A surface crowded with acidic side chains gives a binder an obvious handle and an obvious hazard. Positive charge and hydrogen-bonding groups can pair with the acids, while negative charge brought close may be repelled. The site studied here adds a second demand, because a small greasy patch lies beside the acids and offers nothing polar to hold. A good interface has to serve both surfaces at once.

The target was a putative toxin from Nocardia farcinica, and the sequence used may be only one domain of it. The binder was a nanobody, a single antibody domain that makes contact mainly through three loops, CDR1, CDR2 and CDR3. Structures and effects on binding alike were computed, and none was measured.

Target sequence: MQAKESFVGDSGKRRIPDDIDHGQSRLIEVKNVREQRLTEQIADDLSYCEDRGYEFVLITDDNTIIHHSLQALIDQGRIKHVKMDLQS
Starting nanobody: QVQLQESGGGLVQPGGSLRLSCAASGTIVSLRSMGWYRQAPGKERELVASIYRTGVLIYAESVEGRFTISRDNVKNTLYLQMNSLKPEDTAMYYCRDERSGSWGQGTQVTVSS

Co-folded model of the target and the binder:
């Protein structure tokens, strides 16, 4: 049985991303929500990744609305946004 | 050790503006994630805005579009520009160094006609 890895973010809160793949230098979060805003969780994950040179992959449903502040980070290439059909 | 000193609070009419300052020592503000919090009487302290060392900005929904968090690395100071103030913004405002958990002593903001 494999436990997910956690870290303490810059917010001071403990975070448990859906996956941290140290071999591929990648952190993955899956968000199946109607709208995804730029949250402390996402900011903590981003800081973790940028400190380590890791890729931050954010996976959302095809229909998820991305808040403009989060979209700005995606447009800058700081977060890799991947859309998937999470409803099926 | 981190020391934080808030200033700039006061009494202001609804619709008015205030700029809060948080002077820091024992840390470099641009290298830290910093936040503004507030506490009204009888309520829990709540996050108002934070600025990450990466430049990422977070706002509480109730203040988004009205408040702006910023910092001045030369003065080593965190700011909160508060526009379009409402009576419900009345609270003691605190700055915080998020990683260390250090708090300032607070500055009172009162919005009343």
């Amino acid at each position: 049985m494999q436990a997910k890895e956690s870290f303490v973010g810059d917010s001071g809160k403990r975070r448990i991303p859906d996956d941290i793949d140290h071999g591929q230098s990648r952190l993955i979060e899956v968000k199946n929500v109607r709208e995804q805003r730029l949250t402390e969780q996402i900011a903590d994950d981003l800081s973790y990744c940028e400190d380590r040179g890791y890729e931050f992959v954010l996976i959302t449903d095809d229909n998820t609305i991305i808040h403009h502040s989060l979209q700005a980070l995606i447009d800058q290439g700081r977060i890799k946004h991947v859309k998937m059909d999470l409803q099926s | 050790q981190v020391q934080l000193q808030e200033s700039g609070g006061g009494l202001v009419q609804p619709g008015g503006s205030l700029r809060l300052s948080c002077a820091a020592s024992g840390t470099i503000v641009s290298l830290r994630s910093m936040g503004w919090y507030r506490q009204a009487p009888g309520k829990e302290r709540e996050l108002v805005a934070s600025i990450y060392r990466t430049g990422v900005l977070i706002y509480a929904e109730s203040v988004e579009g009205r408040f702006t968090i910023s910092r001045d690395n030369v003065k080593n100071t965190l700011y909160l520009q508060m526009n379009s103030l409402k009576p419900e913004d009345t609270a003691m405002y605190y700055c915080r160094d998020e990683r260390s958990g250090s708090w300032g002593q607070g500055t009172q903001v009162t919005v009343s006609s």

Residues are numbered sequentially along each chain, not by an antibody scheme. On the target, D10, E40, D44, E50 and D51 supplied the acids, L38, A43, L46 and L73 much of the greasy surface, and R37 and R78 some positive charge. In the starting model, CDR2 of the binder did most of the work. Its Y52 and R53 faced the acids, while its V56 and I58 lay against the greasy patch. Binder E64, in the framework, formed a salt bridge with target R37. Each mutant below was compared with the incumbent, the best design up to that point, and replaced it only if predicted to bind better.

The first mutant was V56F, in CDR2. It was expected to reduce affinity, so the incumbent stayed. V56 had packed against target L38 and L73, a small hydrophobic side chain on a hydrophobic surface. Phenylalanine is also hydrophobic but much larger, and its bulk may have suited this spot poorly. The model of the mutant was too uncertain to say where the ring went.

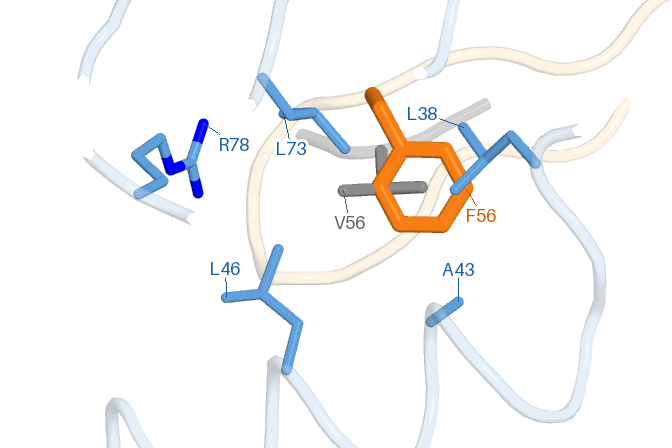
V56F in CDR2, with the old side chain in gray, the new one in orange and target residues L38, A43, L46, L73 and R78 in blue. Each close-up shows one of several predicted models, with close polar atoms joined by dashes; a bond that most other predictions lack is treated as absent in the text.

Next came Y52V, also in CDR2. This change too was expected to reduce affinity, and it was dropped. Y52 had packed on target D10, A43 and D44, and its side chain had hydrogen-bonded to D44 and to the backbone of E40. Valine can form no side-chain hydrogen bond and has no aromatic ring, so the likely cost was the loss of those interactions. No reliable pose was available to show what valine touched instead.

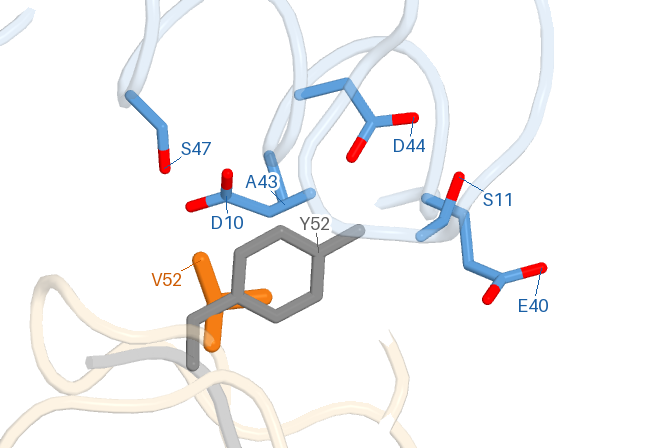
Y52V laid onto the earlier design's pose, near target residues D10, S11, E40, A43, D44 and S47.

At the same position, the next mutant was Y52P. It was expected to reduce affinity, and tyrosine was kept. Proline, like valine, lacks both the ring and the hydroxyl, so the same losses offer a reasonable explanation. Here again the predicted pose was too unsure for new contacts to be read from it.

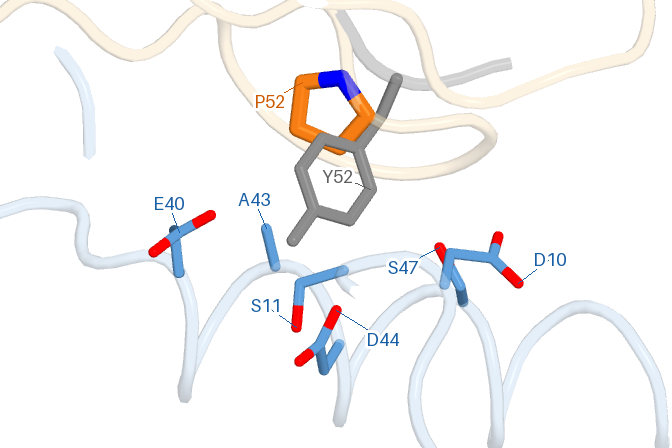
Y52P laid onto the earlier design's pose, with target residues D10, S11, E40, A43, D44 and S47.

The following mutant, T54N, changed another CDR2 residue. It was expected to enhance affinity and became the incumbent. T54 had packed on target S47, while its backbone hydrogen-bonded to R78. N54 kept that backbone bond, and its side chain gained a hydrogen bond to E50. Asparagine's polar amide probably suited the acidic neighbor better than threonine's smaller side chain did.

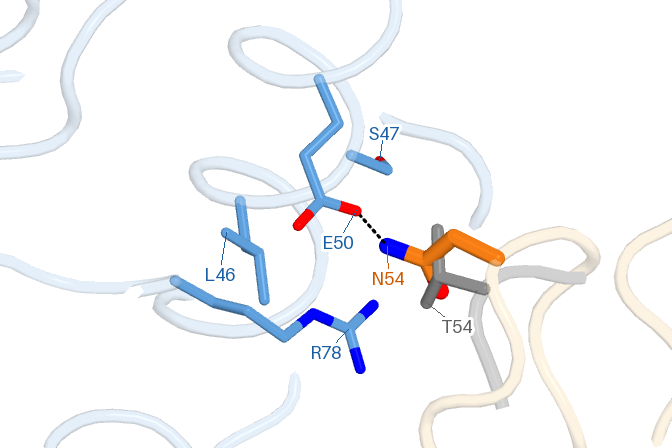
T54N in CDR2, with target residues L46, S47, E50 and R78.

S33T moved attention to CDR1. The mutant was expected to enhance affinity, and T33 was carried forward alongside N54. S33 had made only marginal contact with target D10, whereas T33 packed against it. The two side chains share a hydroxyl, and threonine adds a methyl group, so the extra contact may have come from that small gain in size.

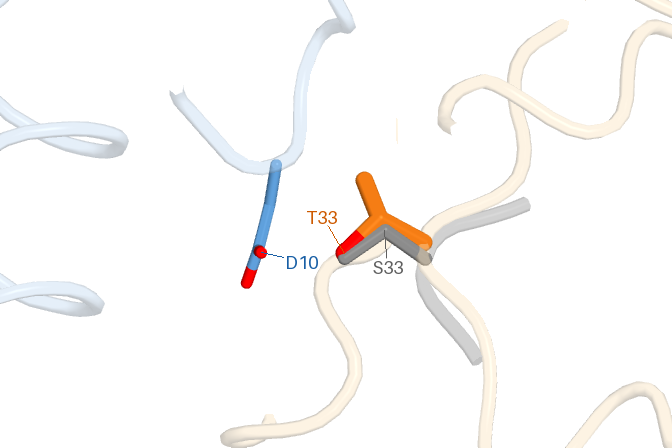
S33T in CDR1, beside target residue D10.

The next mutant, V56L, returned to the greasy patch. It was expected to reduce affinity, and V56 remained. In the incumbent, V56 packed on target L73. L56 reached more of the surface, touching A43 and L46 as well as L73, yet the backbone hydrogen bond from binder N54 to R78 disappeared. A plausible reading is that the larger side chain disturbed its surroundings and that the added greasy contact did not make up for it. Counting hydrophobic neighbors alone would have missed this.

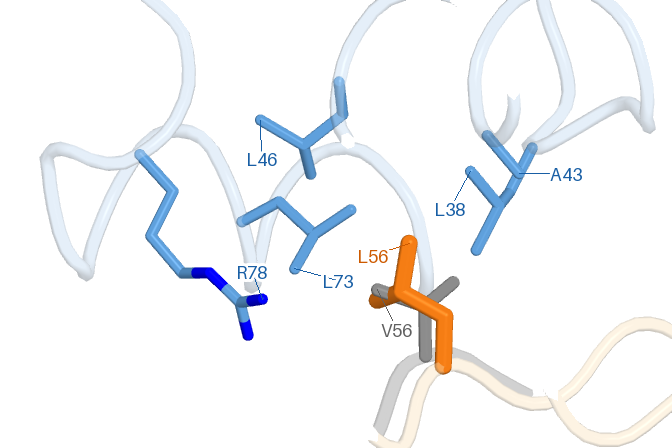
V56L in CDR2, with target residues L38, A43, L46, L73 and R78.

R96K/E98G made two changes together in CDR3. The mutant was expected to enhance affinity, and both changes entered the incumbent. R96 had hardly met target S11, while the side chain of K96 hydrogen-bonded to the backbone of S11. E98 had packed on S11 but sat near E40, another negative charge. G98 kept only light contact with D10, S11 and G12. Relief of that like-charge pairing may have helped, but the pair was tested as a unit and the benefit cannot be assigned to either change.

Other contacts shifted too. Binder T33 gained a hydrogen bond to D10, Y37 one to E40 and E64 one to H67, while I58 lost its packing on L38 and T39.

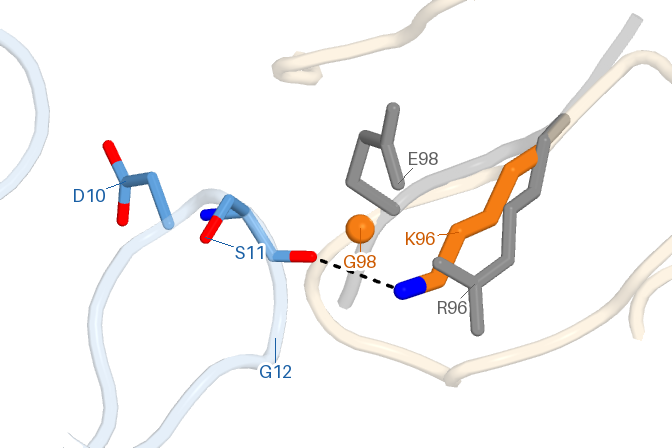
R96K/E98G in CDR3, near target residues D10, S11 and G12.

With Y52F, the question at position 52 became narrower, since phenylalanine keeps the aromatic ring and removes only the hydroxyl. The mutant was expected to reduce affinity, and Y52 stayed. F52 still packed on target D10, A43 and D44, but the side-chain hydrogen bonds to D44 and the backbone of E40 were gone. Their loss is the simplest explanation, although the hydrogen bond from T33 to D10 vanished as well. The ring alone was evidently not enough in the prediction.

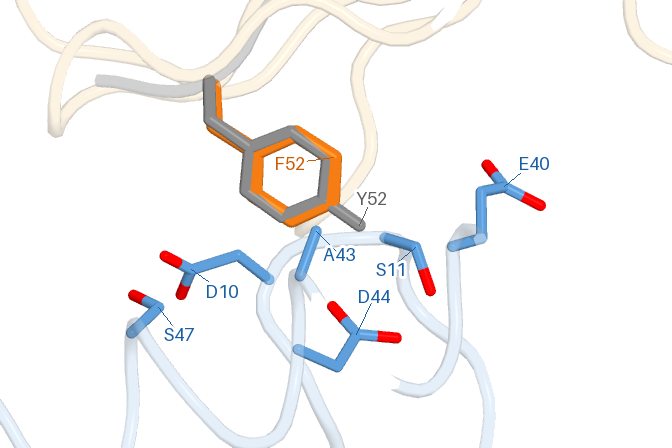
Y52F in CDR2, with target residues D10, S11, E40, A43, D44 and S47.

I58L/R99F combined a CDR2 change with one in CDR3. The mutant was expected to leave affinity about unchanged, so neither change was adopted. L58 packed on target L38, T39 and E40, where I58 had packed on E40 and A43. R99 had formed a salt bridge with D10 and a side-chain hydrogen bond to the backbone of V8, and F99 only grazed D10. A gain at one position may have offset a loss at the other, but the paired test cannot show whether it did.

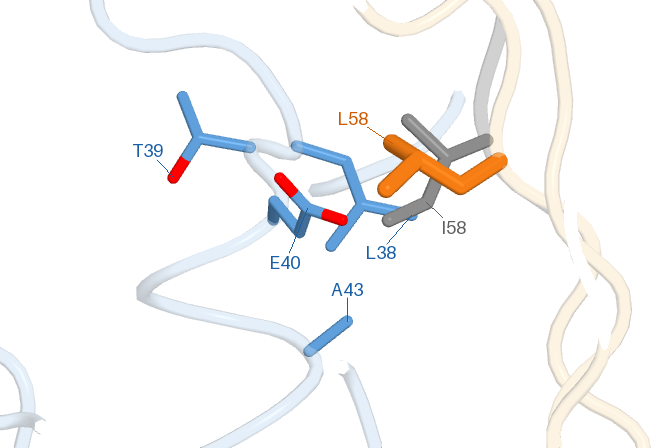
The I58L part of I58L/R99F, with target residues L38, T39, E40 and A43.

I58V then tested position 58 by itself. It was expected to enhance affinity, and V58 joined the incumbent. The packing moved from target E40 and A43 to L38 and T39. Valine is slightly smaller than isoleucine and just as nonpolar, so better use of L38 is a reasonable, though unproven, explanation.

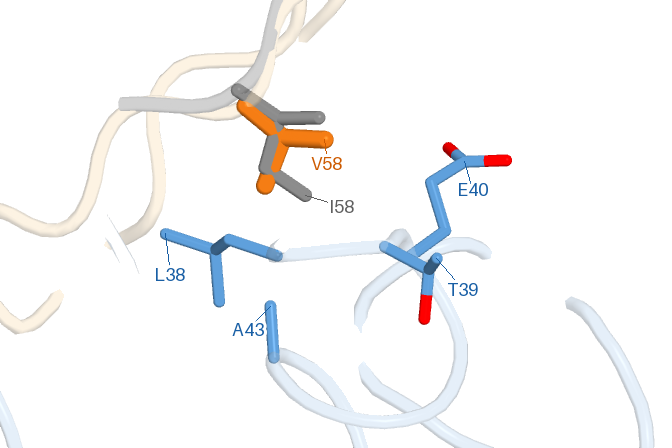
I58V in CDR2, with target residues L38, T39, E40 and A43.

The next mutant, K96L, replaced the CDR3 lysine. It was expected to leave affinity about unchanged, and K96 was retained. The side-chain hydrogen bond to the backbone of target S11 was lost, and L96 barely met that residue. That bond therefore seems to have contributed little to predicted affinity, despite looking attractive in the model.

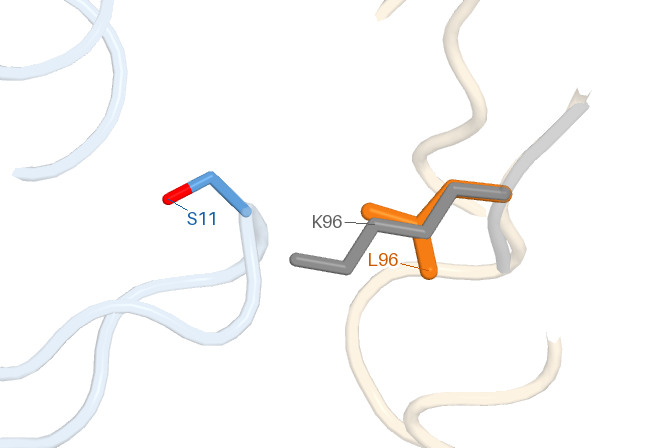
K96L in CDR3, beside target residue S11.

G98L placed a larger, greasy side chain in the same loop. The mutant was expected to reduce affinity, and G98 stayed. L98 packed on target S11, where glycine had made only slight contact with D10, S11 and G12. Meanwhile the hydrogen bonds from T33 to D10 and from Y37 to E40 were lost, and V58 gave up its packing on L38, though V56 gained contact there. The added bulk probably cost more in the surrounding interface than it earned locally.

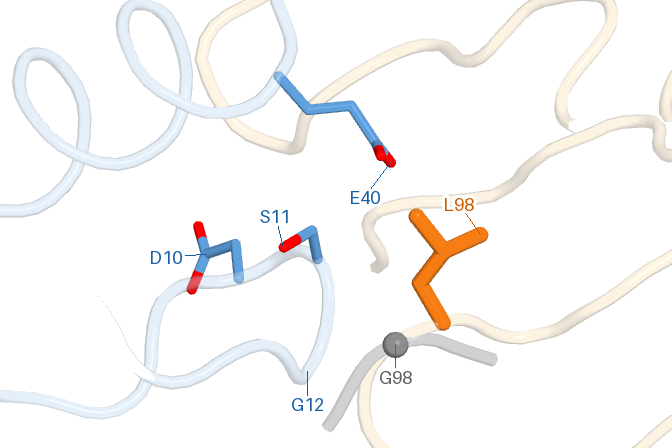
G98L in CDR3, with target residues D10, S11, G12 and E40.

T33I/Y52D changed CDR1 and CDR2 together. This mutant was expected to reduce affinity by a large margin, and neither change was kept. T33 had packed on and hydrogen-bonded to target D10, and isoleucine cannot form that side-chain bond. Y52 had served D10, A43, D44 and E40, and aspartate would bring negative charge into acidic surroundings. Both changes are plausible contributors, but their shares cannot be separated, and the mutant's pose was not dependable.

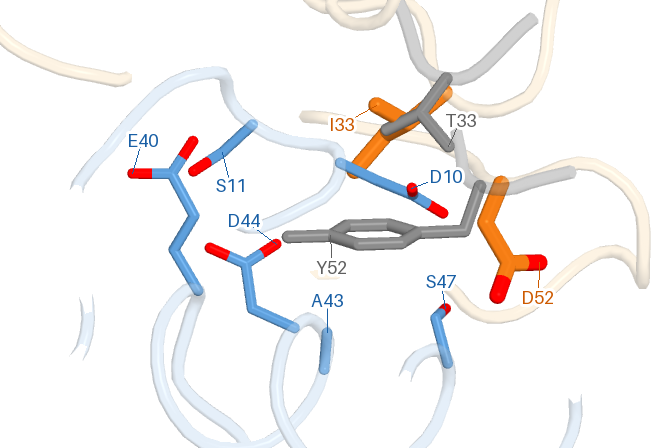
T33I/Y52D, with target residues D10, S11, E40, A43, D44 and S47.

I28D altered a CDR1 residue away from the modelled contacts. It was expected to enhance affinity, and D28 entered the incumbent. Neither I28 nor D28 held a steady contact with the target, so the contacts do not explain the gain.

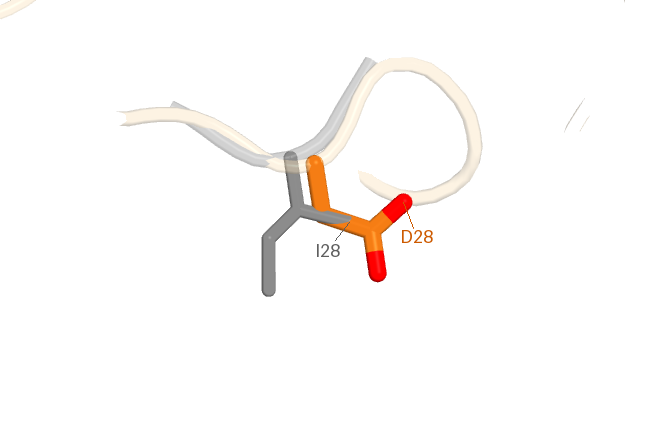
I28D in CDR1, where no target residue lies close enough to be drawn.

R53I replaced a charged CDR2 side chain with a greasy one. The mutant was expected to reduce affinity, and R53 was kept. R53 had formed salt bridges with target D10 and D51, while I53 merely brushed D10. An uncharged side chain cannot replace those ionic interactions, which probably accounts for the result.

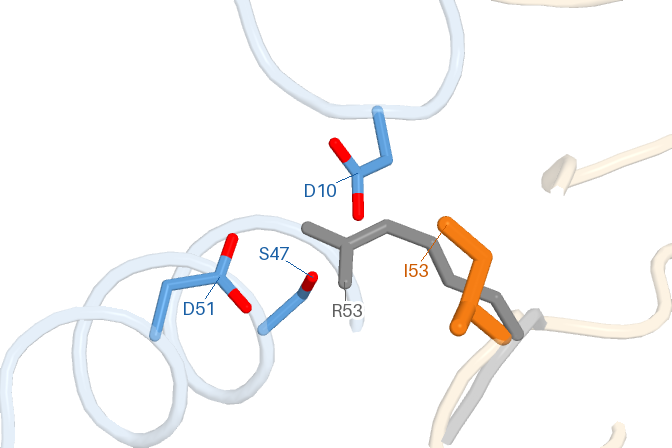
R53I in CDR2, with target residues D10, S47 and D51.

L57F enlarged a CDR2 side chain at the margin of the interface. It was expected to leave affinity about unchanged, and L57 stayed. Both L57 and F57 made only faint contact with target L38, which fits the lack of a predicted effect.

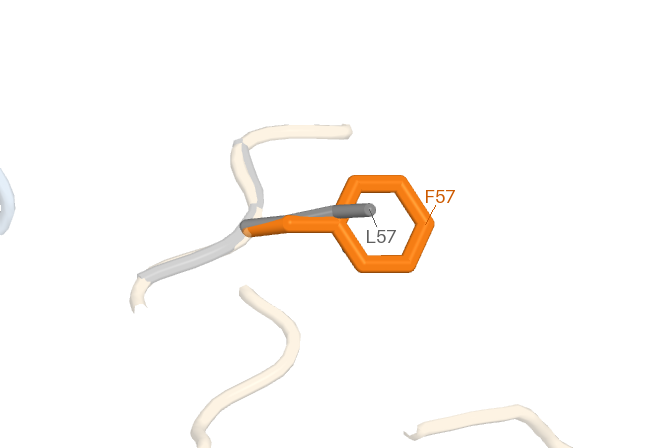
L57F in CDR2, where no target residue is close enough to be drawn.

That was the last mutant. The best design carried T54N, S33T, R96K/E98G, I58V and I28D, and it was expected to enhance affinity by a large margin over the starting nanobody.

Final nanobody: QVQLQESGGGLVQPGGSLRLSCAASGTDVSLRTMGWYRQAPGKERELVASIYRNGVLVYAESVEGRFTISRDNVKNTLYLQMNSLKPEDTAMYYCKDGRSGSWGQGTQVTVSS

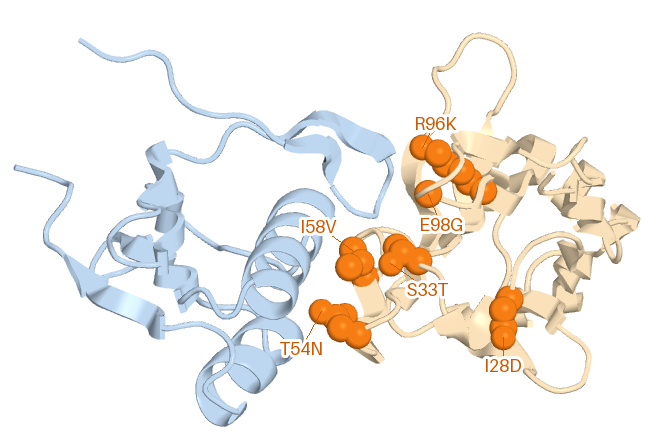
The whole final complex, with the target in pale blue, the binder in pale orange and the side chains changed from the start shown as orange spheres.

The predictions favor a binder that meets this target's acids with hydrogen bonds and positive charge. Position 52 wants tyrosine, with both its ring and its hydroxyl, because valine, proline and phenylalanine were all predicted to be worse. Position 53 wants arginine for D10 and D51, and position 54 favors asparagine, which can reach E50. At position 33, threonine was preferred to serine beside D10. Isoleucine there was tested only together with Y52D, so its own cost is unknown.

On the greasy side, fit mattered more than size. Valine was favored at position 56 over leucine and phenylalanine, and at position 58 over isoleucine. Leucine at 58 remains unresolved because it was paired with R99F. In CDR3, glycine at 98 was favored over leucine, while its advantage over glutamate is less certain because R96K came with it. Lysine at 96 appears optional, since leucine was predicted to do about as well.

The main things to avoid are losing the polar partners of D10, D44 and E40, and adding bulk at 56 or 98 for the sake of more contact. Extra negative charge near the acids is a sensible concern, but the mutants that bear on it each carried a second change. The benefit of aspartate at 28, away from the modelled contacts, remains a prediction without a structural explanation.